# Side-chain swaps in a minibinder against a protein tyrosine phosphatase

The target was a protein tyrosine phosphatase.

Target sequence: MWWLGVRVLFVCSGNAHRSPLAEALLRKIKPDWNVDSAGVHVAIPIAEEVREYLAKEGAEQYLKNKPESLSSKRLRDYDVIVAMETQHRDYVLSLCPECESKVVVWNVKDPYFMNKEYAWKTYEQIKEKVITLVKSQ

Starting binder sequence: NNPYDLTLPAVQARVKANRAYIDYIEHRIAVSRAELARVGDNEDYADIRKETQEDLAFYLRKKAKVKRKLAGDLAILGLPQ

Predicted starting complex, target first:
């Protein structure tokens, strides 16, 4: 089969909470899709809360090892680019103006510096949005 | 994980982590300031302006807190600020 599944890139600020979580969850649900994630400002490591949540979801094996910069990604290679905030969409479009029609903004707030309970509520929000994304394709 | 652990490896790990946290927070502050400059006093963006001001205040307070922790750990190591 020369046609592959949908190519999805999740983008957030640090690639430390939201986008690596979304990537791992989608990779579990759709192992035939090409799923990746990146950050516009990589500085902090992937939060332990992400791994703990993914363990509960049976998905920790799909979590990437370390954050990656958006600059390392070929934006034109993706069918869908998911931006967690409007600023992430704007940064994607600054690098790839022709990508506008494939960028979706989720408006998921940055859980960094919040307690684990707040972070996990954010992760539940992302899980629901991942499921919806799968159904829409 | 333990902010009161004074073993040398724990203090060194905490310094490295808090420097990365400050770098990230400064990015968030810069984003908020750029957004405030973009929207200015335009009434059409009043809700965005208010939310962005709240985010900026939050990150400024968080930066100050992390910097105080870092200063304490640097003093334990005998290092300059």
């Amino acid at each position: 089969m020369w046609w592959l599944g949908v190519r999805v890139l999740f983008v957030c600020s640090g690639n430390a909470h939201r986008s690596p979580l979304a990537e791992a969850l989608l990779r579990k649900i759709k192992p035939d899709w090409n799923v990746d994630s990146a950050g516009v400002h990589v500085a902090i490591p992937i939060a332990e809360e992400v791994r703990e949540y993914l363990a509960k979801e049976g998905a920790e094996q799909y979590l990437k090892n370390k954050p990656e910069s958006l600059s390392s990604k070929r934006l034109r290679d993706y069918d869908v680019i998911v931006a967690m905030e409007t600023q992430h969409r704007d940064y994607v479009l600054s690098l790839c103006p022709e990508c506008e029609s494939k960028v979706v903004v989720w408006n998921v707030k940055d859980p960094y510096f919040m307690n684990k309970e707040y972070a996990w509520k954010t992760y539940e929000q992302i899980k629901e949005k991942v499921i919806t994304l799968v159904k829409s394709q | 994980n333990n902010p009161y652990d004074l073993t040398l490896p724990a203090v060194q790990a905490r310094v490295k982590a808090n420097r990365a946290y400050i770098d990230y927070i400064e990015h968030r502050i810069a984003v908020s300031r750029a957004e405030l400059a973009r929207v200015g006093d335009n009434e059409d963006y009043a809700d965005i302006r208010k939310e962005t001001q709240e985010d900026l205040a939050f990150y400024l307070r968080k930066k100050a807190k992390v910097k105080r922790k870092l200063a304490g750990d640097l003093a334990i190591l005998g290092l300059p600020q």

All structures and binding outcomes here are predictions, with no measurements behind them.

## 1. Y24R

With Y24R, predicted affinity was far lower than for the starting design, which remained the parent. Y24, on the binder's first helix, had rested against target S13, I44 and Y112 and hydrogen-bonded to target D110. The mutant could not be placed reliably, but flexible, charged arginine probably made a poor substitute for a flat ring among these loops.

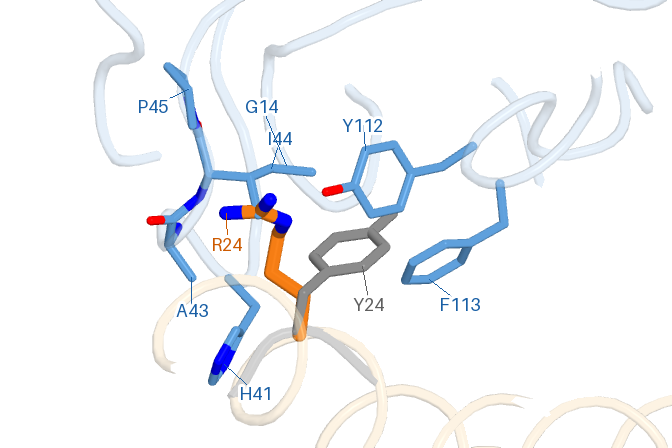
Y24R overlaid on the parent's pose, with the old side chain gray, the new one orange and target residues, including I44 and Y112, blue. Throughout, dashed lines are the polar contacts of just the one model drawn; some don't hold up in repeat predictions, and the text doesn't count them.

## 2. I25F/E51R

I25F/E51R scored far below the parent. Binder I25 had touched target F113, while E51, on the binder's second helix, formed a salt bridge with target K109. Crowding or charge repulsion could have been responsible, though no dependable complex emerged to show either.

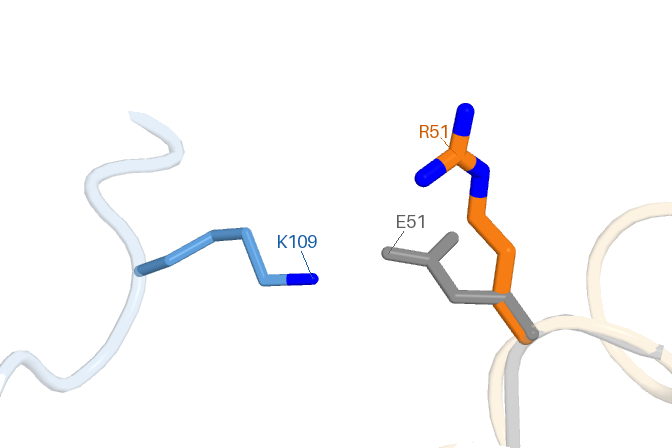
E51R superimposed on the parent's pose beside target K109.

## 3. F58Y

The F58Y mutant was a much poorer predicted binder. F58, on the second helix, had lain against target F113 and M114. The mutant's binding position was uncertain, but an added hydroxyl may have been costly to bury against these nonpolar side chains.

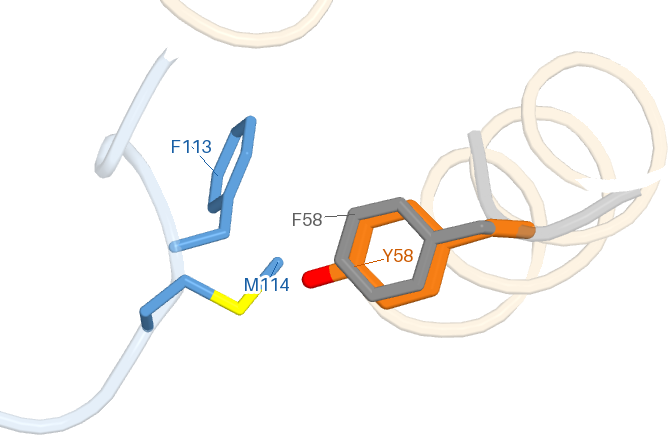
F58Y overlaid on the parent's pose with target F113 and M114.

## 4. Y21F/Y24N

Predicted affinity was much lower for Y21F/Y24N. Both binder tyrosines had contacted target I44 and Y112, and the mutant had no trustworthy placement. Asparagine was probably too short to replace Y24, although losing the hydroxyl of Y21 could also have mattered.

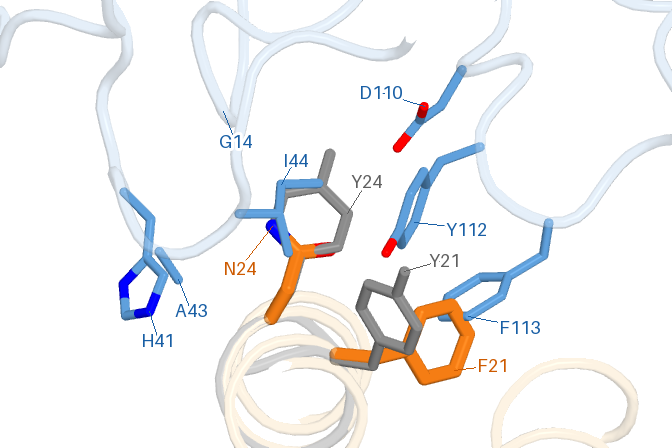
Y21F/Y24N set on the parent's pose near target I44, D110 and Y112.

## 5. V31L/E51W

V31L/E51W scored far below the parent. Binder V31 had met target Q87, and leucine added bulk there, while tryptophan removed the charge that paired with target K109. Without a credible modelled complex, the cause stayed unresolved.

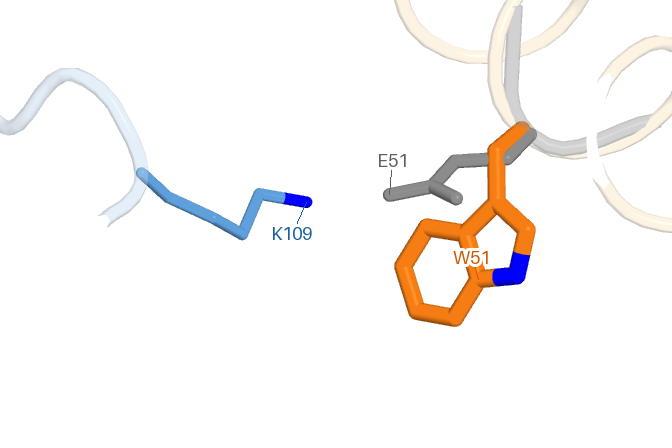
E51W superimposed on the parent's pose next to target K109.

## 6. A17L/R28K

A17L/R28K was a far better predicted binder and became the parent. On the first helix, L17 reached target P45, whereas alanine had made no lasting contact. Binder K28 kept arginine's salt bridge to target D110 but gave up another to target E85 and a hydrogen bond to target S13. It also remained near the target's positively charged R18.

The added nonpolar contact may have helped, or lysine may have fitted this mixed-charge site more easily. Neither swap was tested alone.

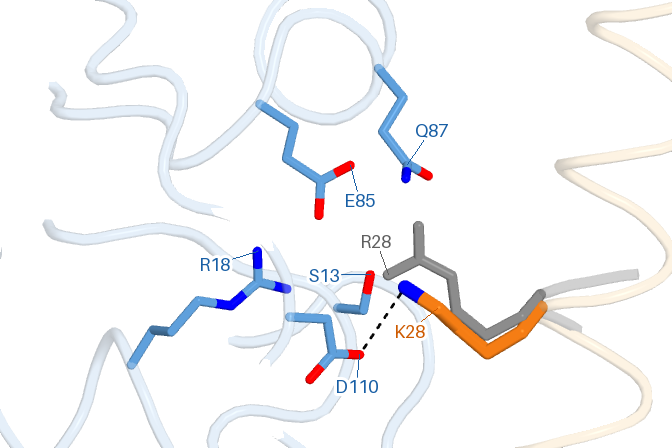
R28K among target S13, R18, E85, Q87 and D110.

## 7. L17H/Y21M

L17H/Y21M scored about level with the new parent and was not kept. H17 lost the contact with target P45, and M21 only grazed target I44 and Y112. Elsewhere, binder Y59 gained contact with target F113, while binder D55 and F58 parted from target K109 and M114, respectively. The contacts did not readily explain why these losses cost so little.

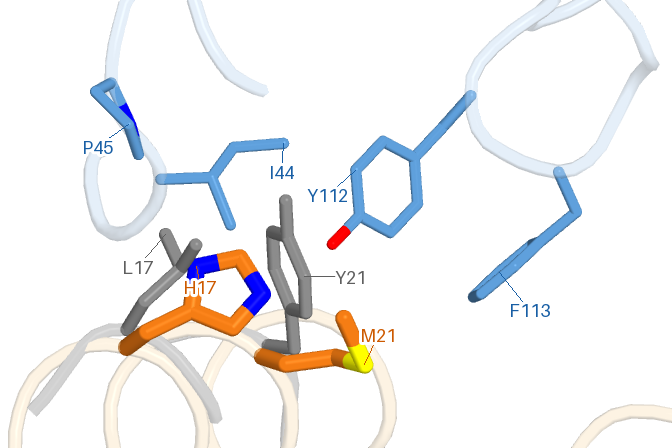
L17H/Y21M with target I44, P45, Y112 and F113.

## 8. Y24T

Y24T gave a far lower predicted affinity. In this parent, Y24 nestled against target S13, G14, I44 and Y112 and hydrogen-bonded to target D110. The mutant found no convincing placement, plausibly because threonine offered a hydroxyl without the ring's reach or surface.

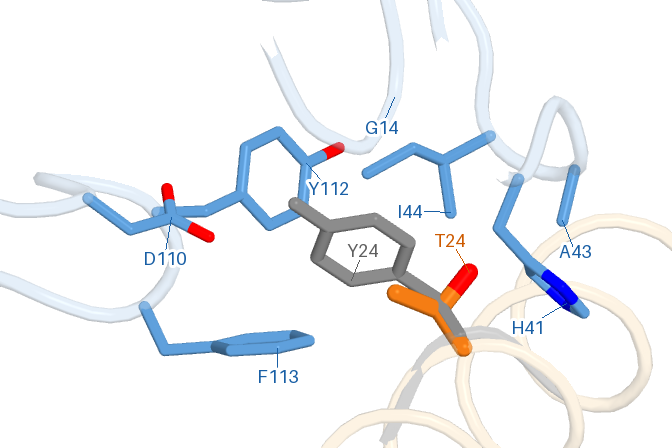
Y24T overlaid on the parent's pose near target G14, I44, D110 and Y112.

## 9. Y24D

The Y24D mutant scored far below the parent. Its bound arrangement was uncertain, but aspartate removed the ring and may have brought an unfavorable negative charge near target D110, tyrosine's hydrogen-bond partner.

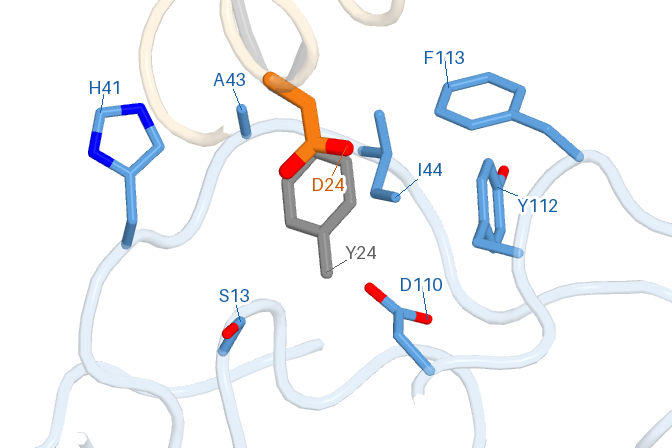
Y24D set on the parent's pose among target S13, I44, D110 and Y112.

## 10. Y24M/E51N

Y24M/E51N was a poorer predicted binder. M24 still touched target I44 and Y112 and added target H41 and A43, but lost tyrosine's contacts with target S13, G14 and D110. Neither N51 nor binder D55 bridged to target K109. Binder K28 gained a hydrogen bond to target S13 but lost its packing against target D110.

Methionine seemed to replace part of the ring's nonpolar surface, though the decline could have come from either swap.

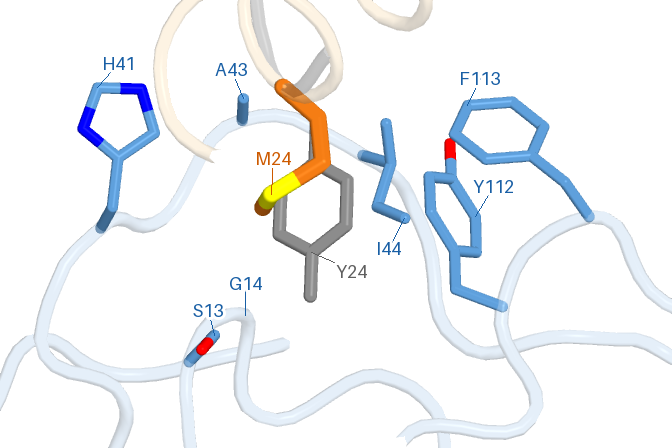
Y24M with target H41, A43, I44 and Y112.

## 11. A20F

For A20F, predicted affinity was much lower. A20, on the first helix, had sat against target I44. The mutant could not be positioned with confidence, suggesting that a phenyl ring overfilled a space suited to a methyl group.

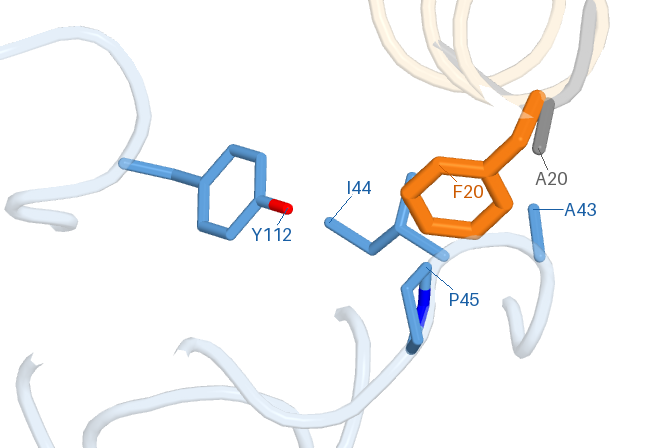
A20F overlaid on the parent's pose with target A43, I44, P45 and Y112.

## 12. H27Y/A30E

H27Y/A30E left predicted affinity essentially unchanged, and the parent stayed. Y27 preserved histidine's contact with target H41, reached target V40 and hydrogen-bonded to target Q87. Binder position 30 made no stable contact either way, and target F113 traded binder Y21 for Y59. The extra contacts at position 27 brought no evident net benefit.

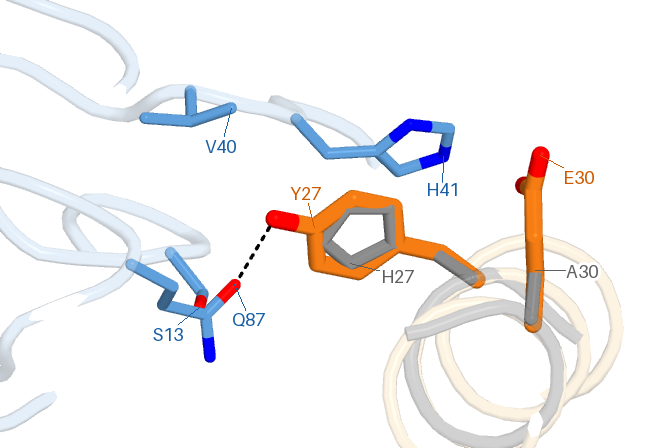
H27Y/A30E with target S13, V40, H41 and Q87.

## 13. Y24R

Y24R, now on the A17L/R28K parent, scored far below it. Again no reliable complex was obtained. Arginine could in principle pair with target D110, but that apparently did not make up for tyrosine's fit against target I44 and Y112.

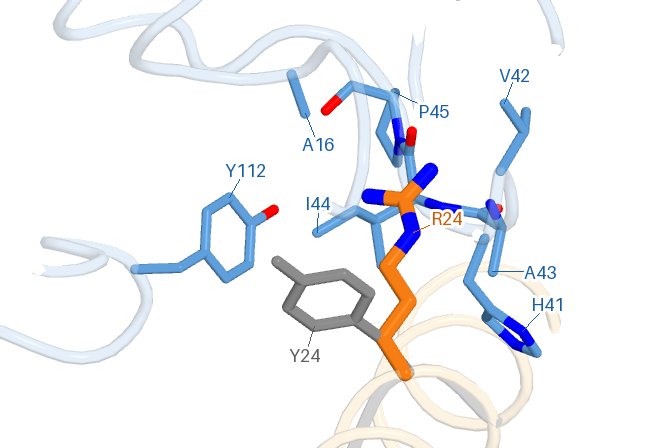
Y24R superimposed on the parent's pose near target H41, I44 and Y112.

## 14. Y21Q

Predicted affinity was higher with Y21Q, and this mutant became the parent. Y21 had leaned on target I44, Y112 and F113. Glutamine let go of the first, kept the other two and added a hydrogen bond to target Y112. Its slimmer chain and polar amide probably suited that tyrosine, which offers both a ring and a hydrogen-bonding partner.

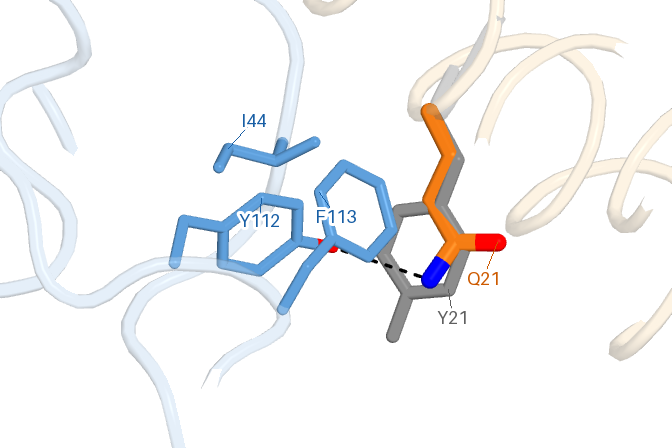
Y21Q beside target I44, Y112 and F113.

## 15. A20T/Y24W

A20T/Y24W was a much poorer predicted binder than the new parent. Both original residues had touched target I44, and both replacements were larger. Crowding was plausible, as was loss of the hydrogen bond to target D110, but the mutant's placement was too uncertain to tell.

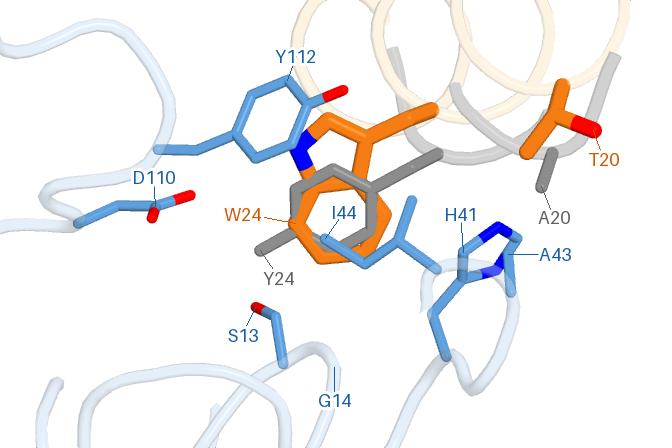
A20T/Y24W with target S13, I44, D110 and Y112.

## 16. Q53E

Q53E scored on a par with the parent and was not carried forward. Neither side chain at this second-helix position consistently touched the target, which probably explained why the added charge mattered little.

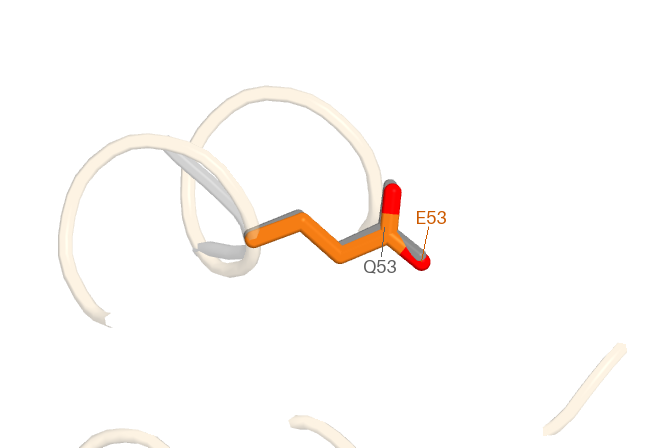
Q53E, with no target residue near enough to draw.

## 17. A20G/F58P

With A20G/F58P, predicted affinity was about the same, and the parent was retained. G20 only brushed target A43 and I44, while P58 skimmed target F113 and no longer reached target M114. Binder Q21, I25 and K28 picked up contacts with target I44, Y112 and F113, respectively. These may have compensated, even though glycine and proline usually destabilize helices.

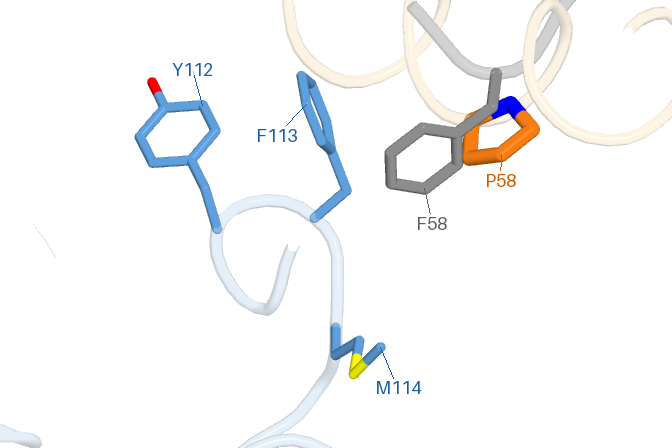
F58P with target Y112, F113 and M114.

## The resulting design and what the predictions favor

The best design was mutant 14, carrying A17L/Y21Q/R28K. It scored far above the start, and its interface was modelled with confidence.

Final sequence: NNPYDLTLPAVQARVKLNRAQIDYIEHKIAVSRAELARVGDNEDYADIRKETQEDLAFYLRKKAKVKRKLAGDLAILGLPQ

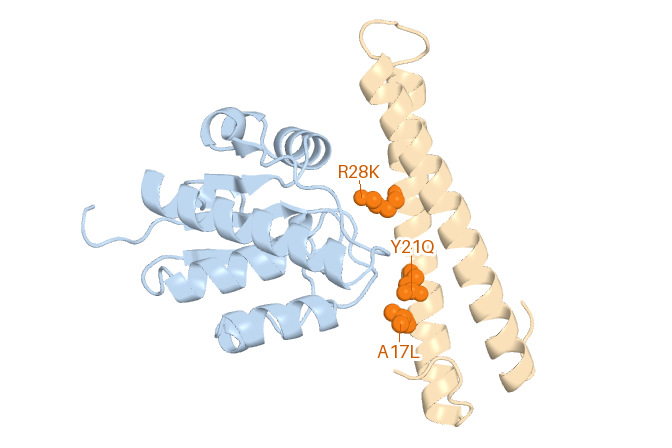
The whole final complex, with the target pale blue, the binder pale orange and the side chains changed by A17L/Y21Q/R28K as orange spheres.

The predictions favor a first helix anchored by tyrosine at binder position 24, its ring among the target's loops and its hydroxyl bonded to target D110. Nearby, they favor a small residue at 20 against target I44 and glutamine at 21 to bond with target Y112. Leucine at 17 and lysine at 28, facing target P45 and D110, are supported as a pair. Binder D23 and H27 also engage target H41, and binder V31 meets target Q87.

On the second helix, acidic E51 and D55 complement target K109, while binder F58 and K62 join I25 around target F113. The evidence here is looser, since position 51 never changed alone and proline at 58 was tolerated alongside A20G.

The predictions argue against replacing Y24, adding bulk at 20 or placing tyrosine at 58 and, more tentatively, against removing the negative charge at 51.